# Designing a nanobody against a pyrin domain-containing protein

The target, a pyrin domain-containing protein from Pomacentridae: MTTPKEILLRTLEELGKEEFDKFKWYLNQEGVLEDFKSIPKSRLEDANRVNTVDQMVQINGTTNAIKVTEKVLMKMNKIELVRKISRTIKECTGK

The starting nanobody, numbered sequentially along its chain: QVQLQESGGGLVQAGGSLRLSCAASGSASRITVMGWYRQAPGKEREFVAGIRRDGSTSYADSVKGRFTISRDNDTVYLQMNSLKPEDTAVYYCAAFEFDLELGRFLNEYWGQGTQVTVSS

Modelled complex:
Amino acid sequence: MTTPKEILLRTLEELGKEEFDKFKWYLNQEGVLEDFKSIPKSRLEDANRVNTVDQMVQINGTTNAIKVTEKVLMKMNKIELVRKISRTIKECTGK
Amino acid sequence: QVQLQESGGGLVQAGGSLRLSCAASGSASRITVMGWYRQAPGKEREFVAGIRRDGSTSYADSVKGRFTISRDNDTVYLQMNSLKPEDTAVYYCAAFEFDLELGRFLNEYWGQGTQVTVSS
């Protein structure tokens, strides 16, 4: 059974270093992810992918961490990766 | 329902060009992303290029700099330049409904595919 944190981790593992740094940059931006809490830079600057998933879930909760991830990846134009997450969620929830 | 109609495939020599077209019909107003995928014999279908409603584009590394995706309303084009035998595949047009509130794709639609064959 794949957990939400495992789905998010596998997703971030698809990103190269520069893409992952950009992903973290988006997580820190106020107002860009209107309905979600930004993550302070001090929690992200040395965070690896596992730490980043933990921070997203801790600050926004599991459901919102998934939504934030999908929204940030769409802003980064990672269409195929967002489609993969969408399919995985549909398979797990039937939605 | 959304229906996708591809055209423009065919046989071309290496180094040549082709332009694929895909027209979406039906209830296309909810389509937020359109794109092209391809499948060579014995391989999995792979992403080639995508375009969002806002005009932003994405490309697979293997085609970057050679292929250009563009959109005019509900019609999407793929300009394929400097074609290589490795580009030989059935090319599929795809259209996706992205739900902004949920932040995920809910529905996808696919064309029947058009053959592109690049000979040496």
């Amino acid at each position: 059974m794949t957990t939400p944190k495992e789905i998010l981790l596998r997703t971030l593992e698809e990103l190269g270093k520069e893409e992952f740094d950009k992903f973290k940059w988006y997580l820190n931006q106020e107002g860009v992810l209107e309905d979600f809490k930004s993550i302070p830079k001090s929690r992200l600057e040395d965070a690896n992918r596992v730490n980043t998933v933990d921070q997203m879930v801790q600050i926004n909760g599991t459901t919102n961490a998934i939504k934030v991830t999908e929204k940030v990846l769409m802003k980064m134009n990672k269409i195929e990766l967002v489609r993969k997450i969408s399919r995985t969620i549909k398979e797990c929830t039937g939605k | 329902q959304v229906q996708l109609q591809e055209s423009g495939g065919g046989l071309v020599q290496a180094g040549g060009s082709l332009r694929l077209s895909c027209a979406a019909s039906g209830s296309a107003s909810r389509i937020t992303v359109m794109g092209w995928y391809r499948q060579a014999p014995g391989k999995e279908r792979e992403f080639v290029a995508g375009i969002r409603r806002d005009g932003s584009t994405s490309y697979a590394d293997s085609v970057k700099g050679r292929f250009t995706i563009s959109r005019d309303n509900d019609t999407v084009y793929l300009q394929m330049n400097s074609l290589k035998p490795e580009d030989t595949a059935v090319y599929y047009c795809a259209a996706f409904e992205f739900d902004l509130e949920l932040g995920r794709f809910l529905n996808e639609y696919w064309g029947q595919g058009t053959q592109v064959t690049v000979s040496s």

All structures and binding outcomes here are computed predictions, not laboratory measurements.

Design 1. The binder takes two changes, Ile51 to Leu in CDR2 and Glu108 to Gln in CDR3. The starting nanobody cannot be placed reliably on the target, so neither residue has known contacts. Following these changes, it is predicted to bind less tightly, and both are dropped. Its position remains uncertain, and neither change can be blamed alone.

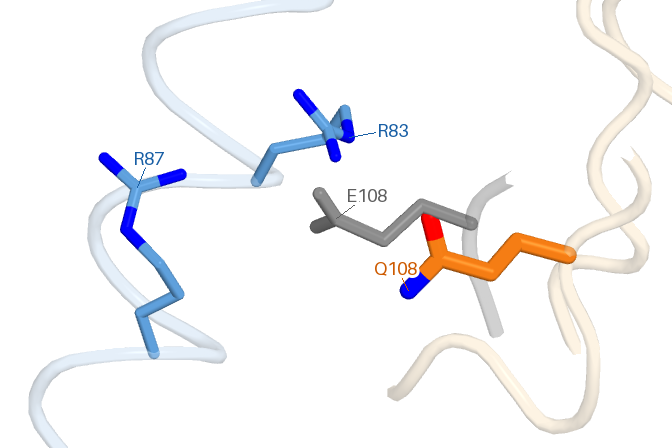
Glu108 to Gln, with the old side chain in gray, the new one in orange, and target Arg83 and Arg87 in blue. Dashes in these pictures mark polar contacts in a single prediction; a bond that most other predictions lack is treated as absent in the text.

Design 2. Next is Arg104 to Ile in CDR3, again with no dependable contacts to start from. If the binder takes on this change, its predicted engagement with the target is impaired. Arginine stays, and with the binding mode unresolved, the structure offers no explanation.

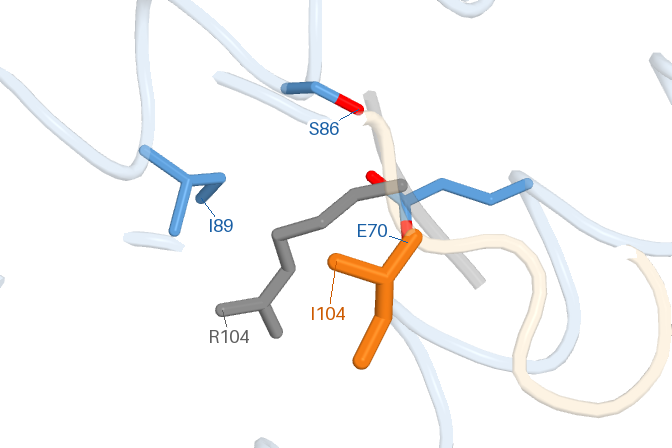
Arg104 to Ile, with target Glu70, Ser86 and Ile89.

Design 3. Arg52 to Asp reverses the charge of a CDR2 residue whose partners are unknown. Bearing this substitution, the binder is expected to bind with roughly unchanged strength. It still has no settled position, and the starting sequence remains the best design so far.

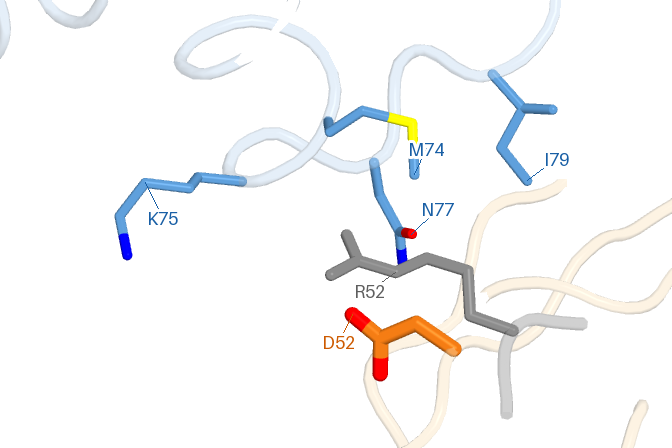
Arg52 to Asp, with target Met74, Lys75, Asn77 and Ile79.

Design 4. Arg52 to Gln gives the same unplaced residue a neutral amide. If this change is made, predicted binding is better, making this the best design so far. The binder now has a defined position, with Gln52 packing against target Met74 and Ile79 and hydrogen bonding to Asn77 and the Met74 backbone. Aspartate also removed the positive charge, so the gain probably owes something to glutamine's reach and ability to donate hydrogen bonds.

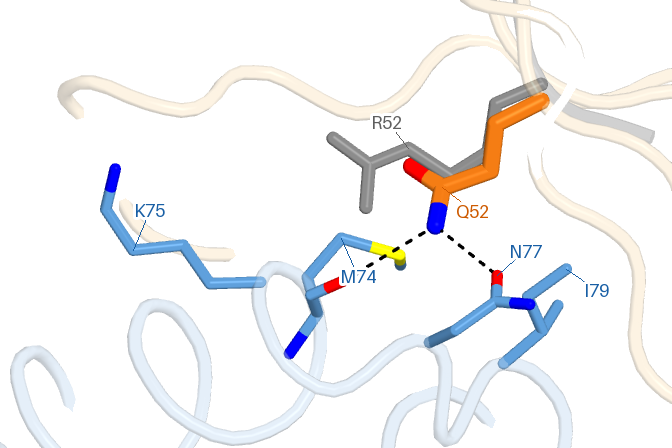
Arg52 to Gln, with target Met74, Lys75, Asn77 and Ile79.

Design 5. Arg104 to Pro replaces a binder residue that grazes target Glu70 and Ser86. So altered, the binder is modelled to bind about as before, and arginine stays. Proline rests against Glu70 and its backbone hydrogen bonds to Ser86. Elsewhere, binder Leu100 meets target Lys67 and binder Glu101 leaves the like-charged target Glu34, but binder Phe105 loses target Met74. The gains and losses may cancel.

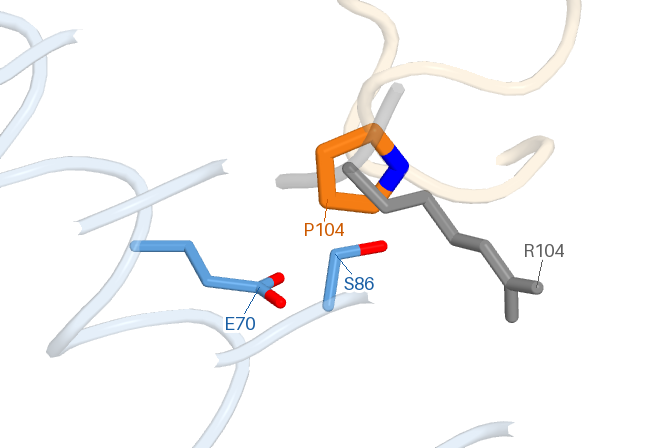
Arg104 to Pro, with target Glu70 and Ser86.

Design 6. Ser58 to Asn enlarges a CDR2 residue that hydrogen bonds to the backbone of target Asn77. What this does is reduce predicted binding, so it is dropped. Asparagine keeps the bond and adds packing against Asn77, while binder Glu101 moves away from target Glu34. These contacts do not explain the loss.

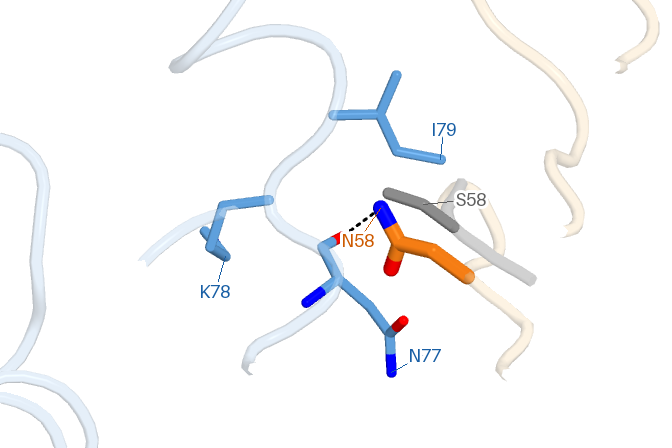
Ser58 to Asn, with target Asn77, Lys78 and Ile79.

Design 7. Ser58 to Asp puts a negative charge in place of that serine and its bond to target Asn77. Following this change, the binder is predicted to bind more tightly, and Asp58 is carried forward. It lies along target Asn77, Lys78 and Ile79 and hydrogen bonds to the backbones of Ile79 and Glu80. Binder Phe105 also gains contact with target Ser86. A carboxylate can accept bonds from backbone NH groups through both oxygens, which may be its advantage over asparagine.

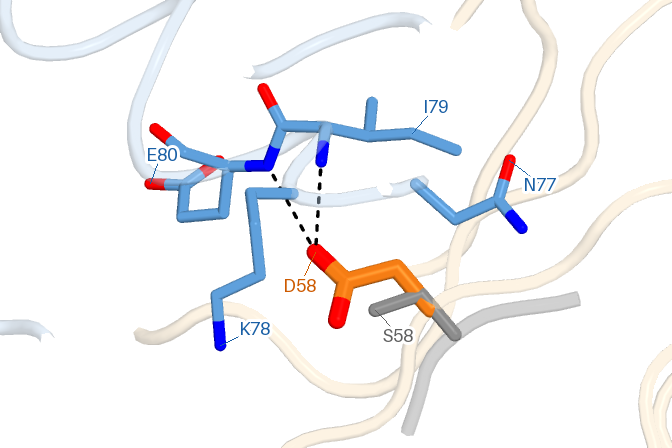
Ser58 to Asp, with target Asn77, Lys78, Ile79 and Glu80.

Design 8. Phe105 to His alters a CDR3 ring that sits against target Met74, Val82, Arg83 and Ser86. If the binder takes on histidine, its engagement is expected to be impaired, so phenylalanine stays. Only the packing against Ser86 survives. The smaller, more polar ring seems a poor match for the greasy surface of Met74 and Val82.

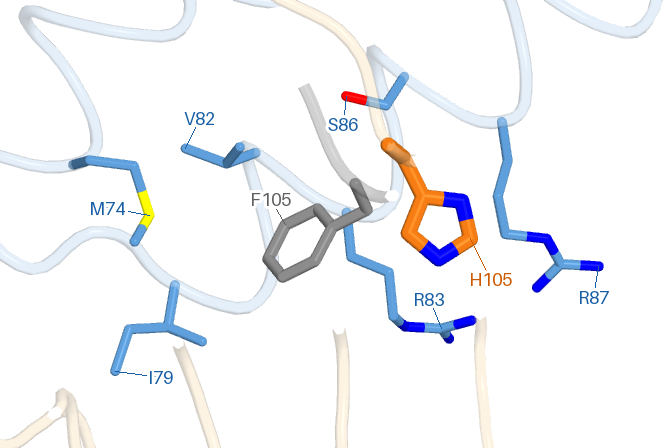
Phe105 to His, with target residues including Met74, Val82, Arg83 and Ser86.

Design 9. Gly50 to Tyr adds a ring where CDR2 only brushes target Ile79. Bearing it, the binder is predicted to bind less strongly, and glycine stays. Tyrosine packs against target Ile79 and Glu80 and hydrogen bonds to Glu80. However, binder Tyr37, Gln52 and Asp58 lose their packing with target Arg83, Met74 and Asn77, respectively. The added bulk probably displaces its neighbors.

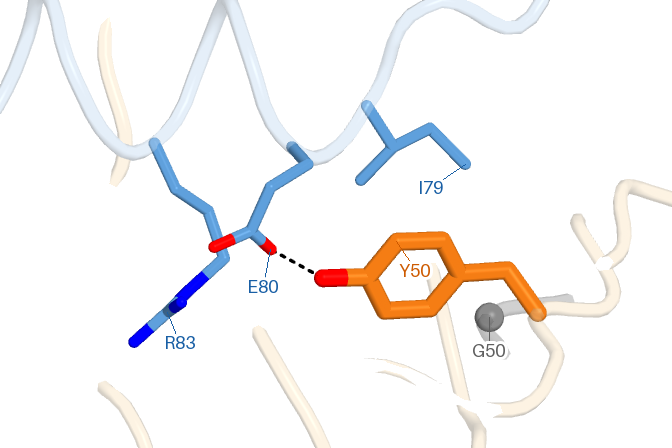
Gly50 to Tyr, with target Ile79, Glu80 and Arg83.

Design 10. The binder takes Asp58 to Asn together with Phe105 to Leu. Asp58 holds the target stretch from Asn77 to Glu80, while Phe105 covers Met74, Val82, Arg83 and Ser86. If both changes are made, predicted binding is poorer, and neither is kept. Asn58 just skims Asn77. Leu105 packs against target Arg83 and Arg87, with a backbone hydrogen bond to Ser86. Binder Phe98 picks up Arg83, and binder Gln52 loses its packing with Met74. Either change, or both, could be responsible.

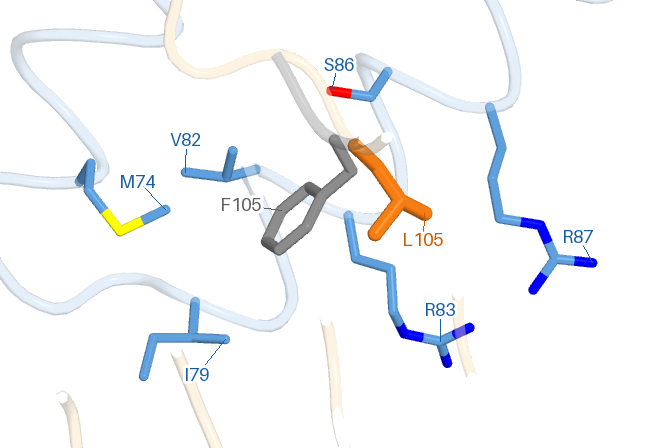
Phe105 to Leu, with target residues including Met74, Arg83, Ser86 and Arg87.

Design 11. Phe98 to Val shrinks a CDR3 residue that leans on target Met74 and Val82. So altered, the binder is modelled to bind more readily, and Val98 joins the best design so far. Valine hardly reaches Met74, and binder Phe105 loses its packing with target Ser86. In exchange, binder Leu102 contacts target Lys67 and forms a backbone-to-backbone hydrogen bond with Lys71, while binder Arg104 settles against target Glu70. A smaller residue may let the rest of the loop fit more closely.

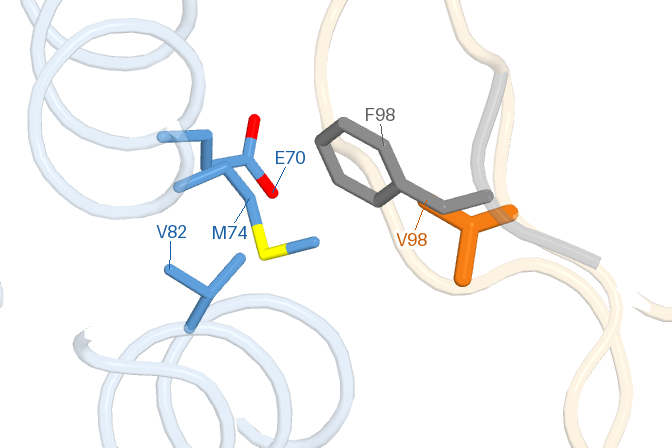
Phe98 to Val, with target Glu70, Met74 and Val82.

Design 12. Val98 to Leu lengthens the binder side chain that now skims target Met74. The predicted effect is to reduce binding, so valine stays. Leucine packs against Met74, but the backbone bond between binder Leu102 and target Lys71 disappears. That bond was also absent with phenylalanine, suggesting that bulk here holds the loop away.

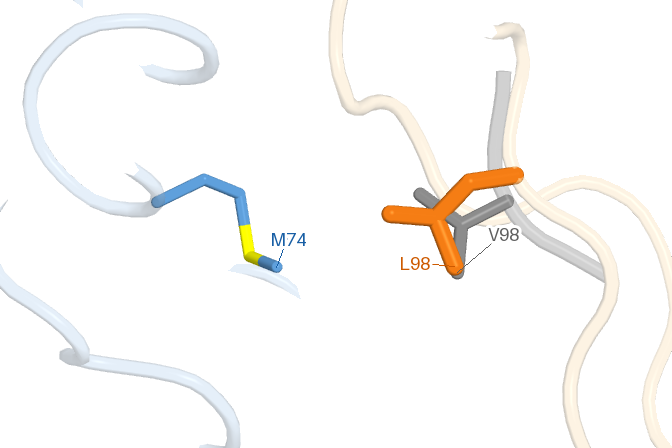
Val98 to Leu, with target Met74.

Design 13. Ser56 to Thr adds a methyl group to a CDR2 residue in faint contact with target Asn77 and Ile79. Following this change, the binder is expected to bind less tightly, and serine stays. Threonine packs against Asn77 and hydrogen bonds to it, which leaves the decline unexplained.

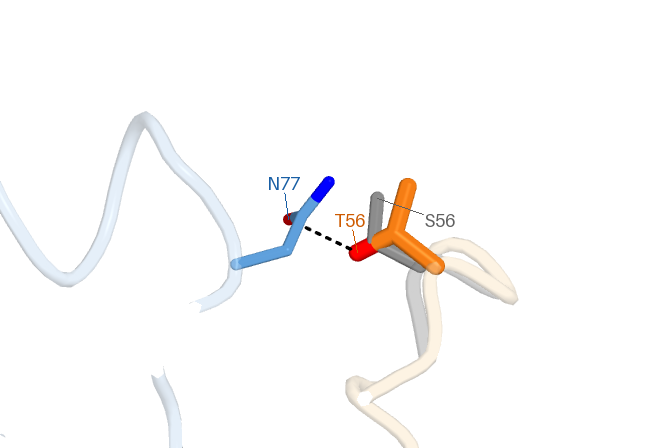
Ser56 to Thr, with target Asn77.

Design 14. CDR3 takes Leu100 to Glu and Gly103 to Ala. Leu100 only grazes target Lys71, and Gly103 lightly touches Glu70, Met74 and Val82. If the binder takes on both, its predicted engagement is enhanced, and both are carried forward. The Glu100 backbone hydrogen bonds to Lys71 and Ala103 nestles against Lys71 and Met74, although binder Leu102 loses its backbone bond to Lys71. The methyl may fill a gap, and the acid may suit the nearby lysines, but their contributions cannot be separated.

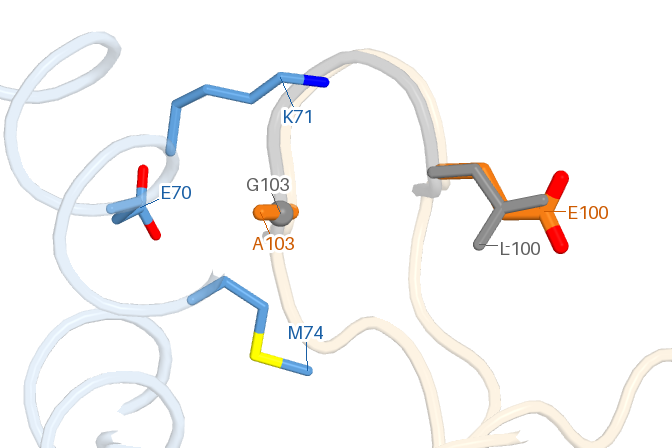
Gly103 to Ala and Leu100 to Glu, with target Glu70, Lys71 and Met74.

Design 15. Phe105 to Tyr adds a hydroxyl to the binder residue that covers target Met74, Val82 and Arg83 and bonds to Ser86 through its own backbone. Bearing tyrosine, the binder is predicted to bind with about the same strength, so phenylalanine stays. Tyrosine keeps those contacts, packs against Ser86 and hydrogen bonds to the backbone of target Ile79. The new bond may only repay the cost of taking the hydroxyl out of water.

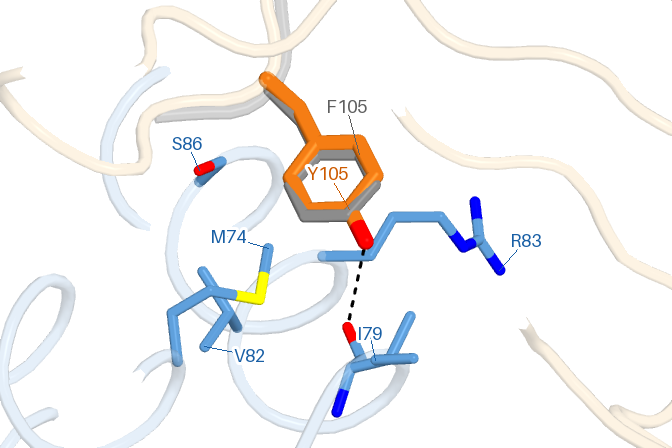
Phe105 to Tyr, with target Met74, Ile79, Val82, Arg83 and Ser86.

Design 16. Val33 to Leu extends a CDR1 residue that just reaches target Met74 and Ile79. If this change is made, predicted binding is far poorer, and valine stays. Leucine packs against both target residues, so the contacts do not account for such a large loss. It may crowd a patch that binder Gln52 already occupies.

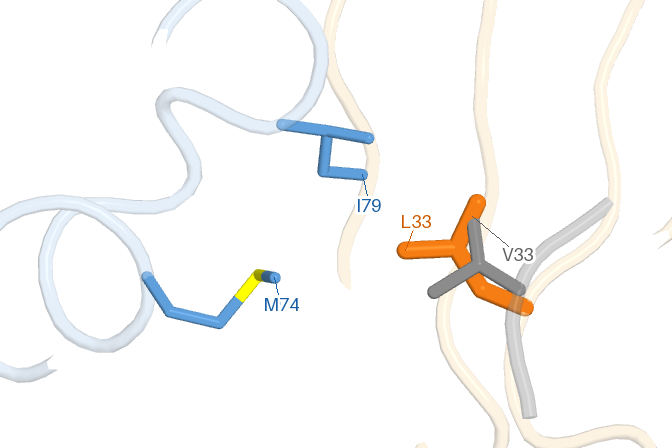
Val33 to Leu, with target Met74 and Ile79.

Design 17. Arg104 to Tyr replaces a binder residue that by now packs against target Glu70 and forms a salt bridge with it. So altered, the binder is modelled to bind less readily, and arginine stays. Tyrosine lies instead against target Ser86, Ile89 and Lys90, and the backbone of binder Phe105 gains a hydrogen bond to Lys90. These additions apparently cannot replace contact with Glu70, which the tolerated proline did make.

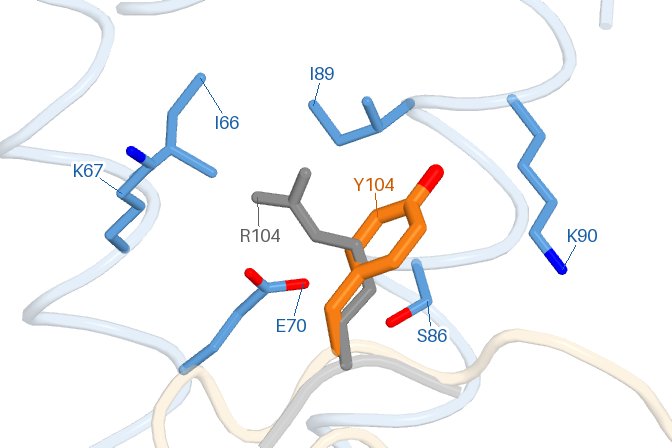
Arg104 to Tyr, with target residues including Glu70, Ser86, Ile89 and Lys90.

Design 18. Glu101 to Arg reverses the charge of a CDR3 residue that sits near the like-charged target Glu34 and hydrogen bonds through its backbone to target Lys71. What this does is leave predicted binding about as it was, so glutamate stays. The backbone bond persists and the like-charge pairing goes, suggesting that the repulsion costs little.

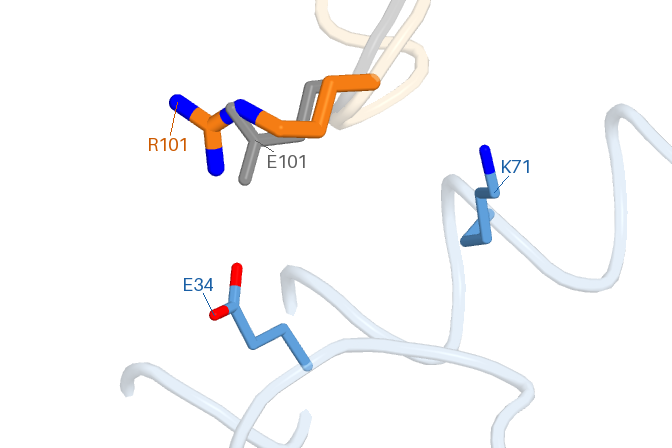
Glu101 to Arg, with target Glu34 and Lys71.

Design 19. Phe96 to Asp puts an acid in place of a CDR3 ring resting on target Arg83. Following this change, the binder is predicted to bind less tightly, and phenylalanine stays. Aspartate keeps contact with Arg83 and adds a salt bridge, and binder Trp110 also meets that arginine. The contacts alone do not explain the loss, though a partly buried charge may cost more than the bridge returns.

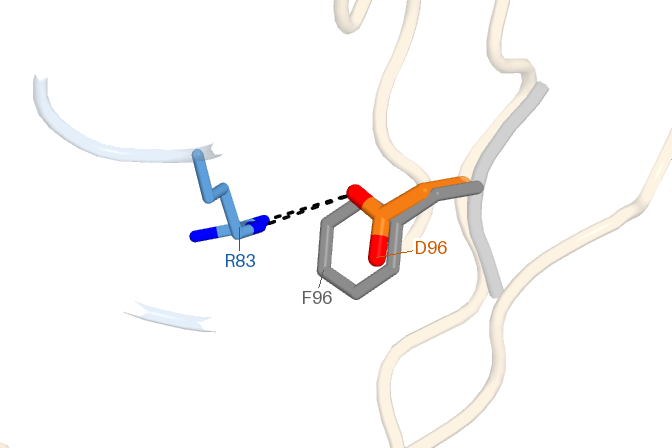
Phe96 to Asp, with target Arg83.

The best overall is design 14, which carries Arg52 to Gln, Ser58 to Asp, Phe98 to Val, Leu100 to Glu and Gly103 to Ala. It is predicted to bind far better than the starting nanobody, with a confidently modelled interface.

Its sequence: QVQLQESGGGLVQAGGSLRLSCAASGSASRITVMGWYRQAPGKEREFVAGIQRDGSTDYADSVKGRFTISRDNDTVYLQMNSLKPEDTAVYYCAAFEVDEELARFLNEYWGQGTQVTVSS

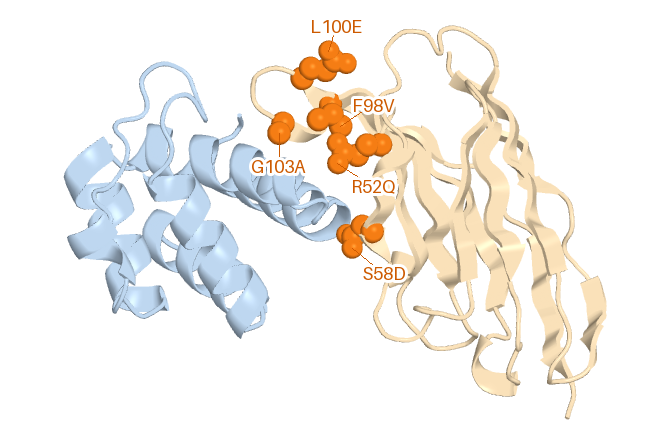
The final complex, with the target in pale blue, the binder in pale orange and the changed side chains as orange spheres.

For this target, the predictions favor a CDR2 that hydrogen bonds to the target backbone around the Asn77 loop. That means glutamine at binder position 52, rather than arginine or aspartate, and aspartate at 58, rather than serine or asparagine. Framework residues Tyr37 and Phe47 meet target Glu80, while binder Tyr37, Phe96 and Glu108 surround target Arg83. At 96, the ring is favored over an acid.

In CDR3, the predictions favor phenylalanine or tyrosine at 105 to cover target Met74, Val82 and Arg83. They also favor a compact valine at 98 and the pairing of Glu100 with Ala103, with the loop lying along target Lys67 and Lys71. Binder Arg104 pairs with target Glu70. Proline matches it in an earlier background, whereas isoleucine and tyrosine fare worse. Position 101 bonds through its backbone and accepts either charge.

The main thing the predictions discourage is extra bulk facing target Met74 and Ile79. Larger residues at binder positions 50, 56, 98 and especially 33 all add local contacts, yet lower predicted binding.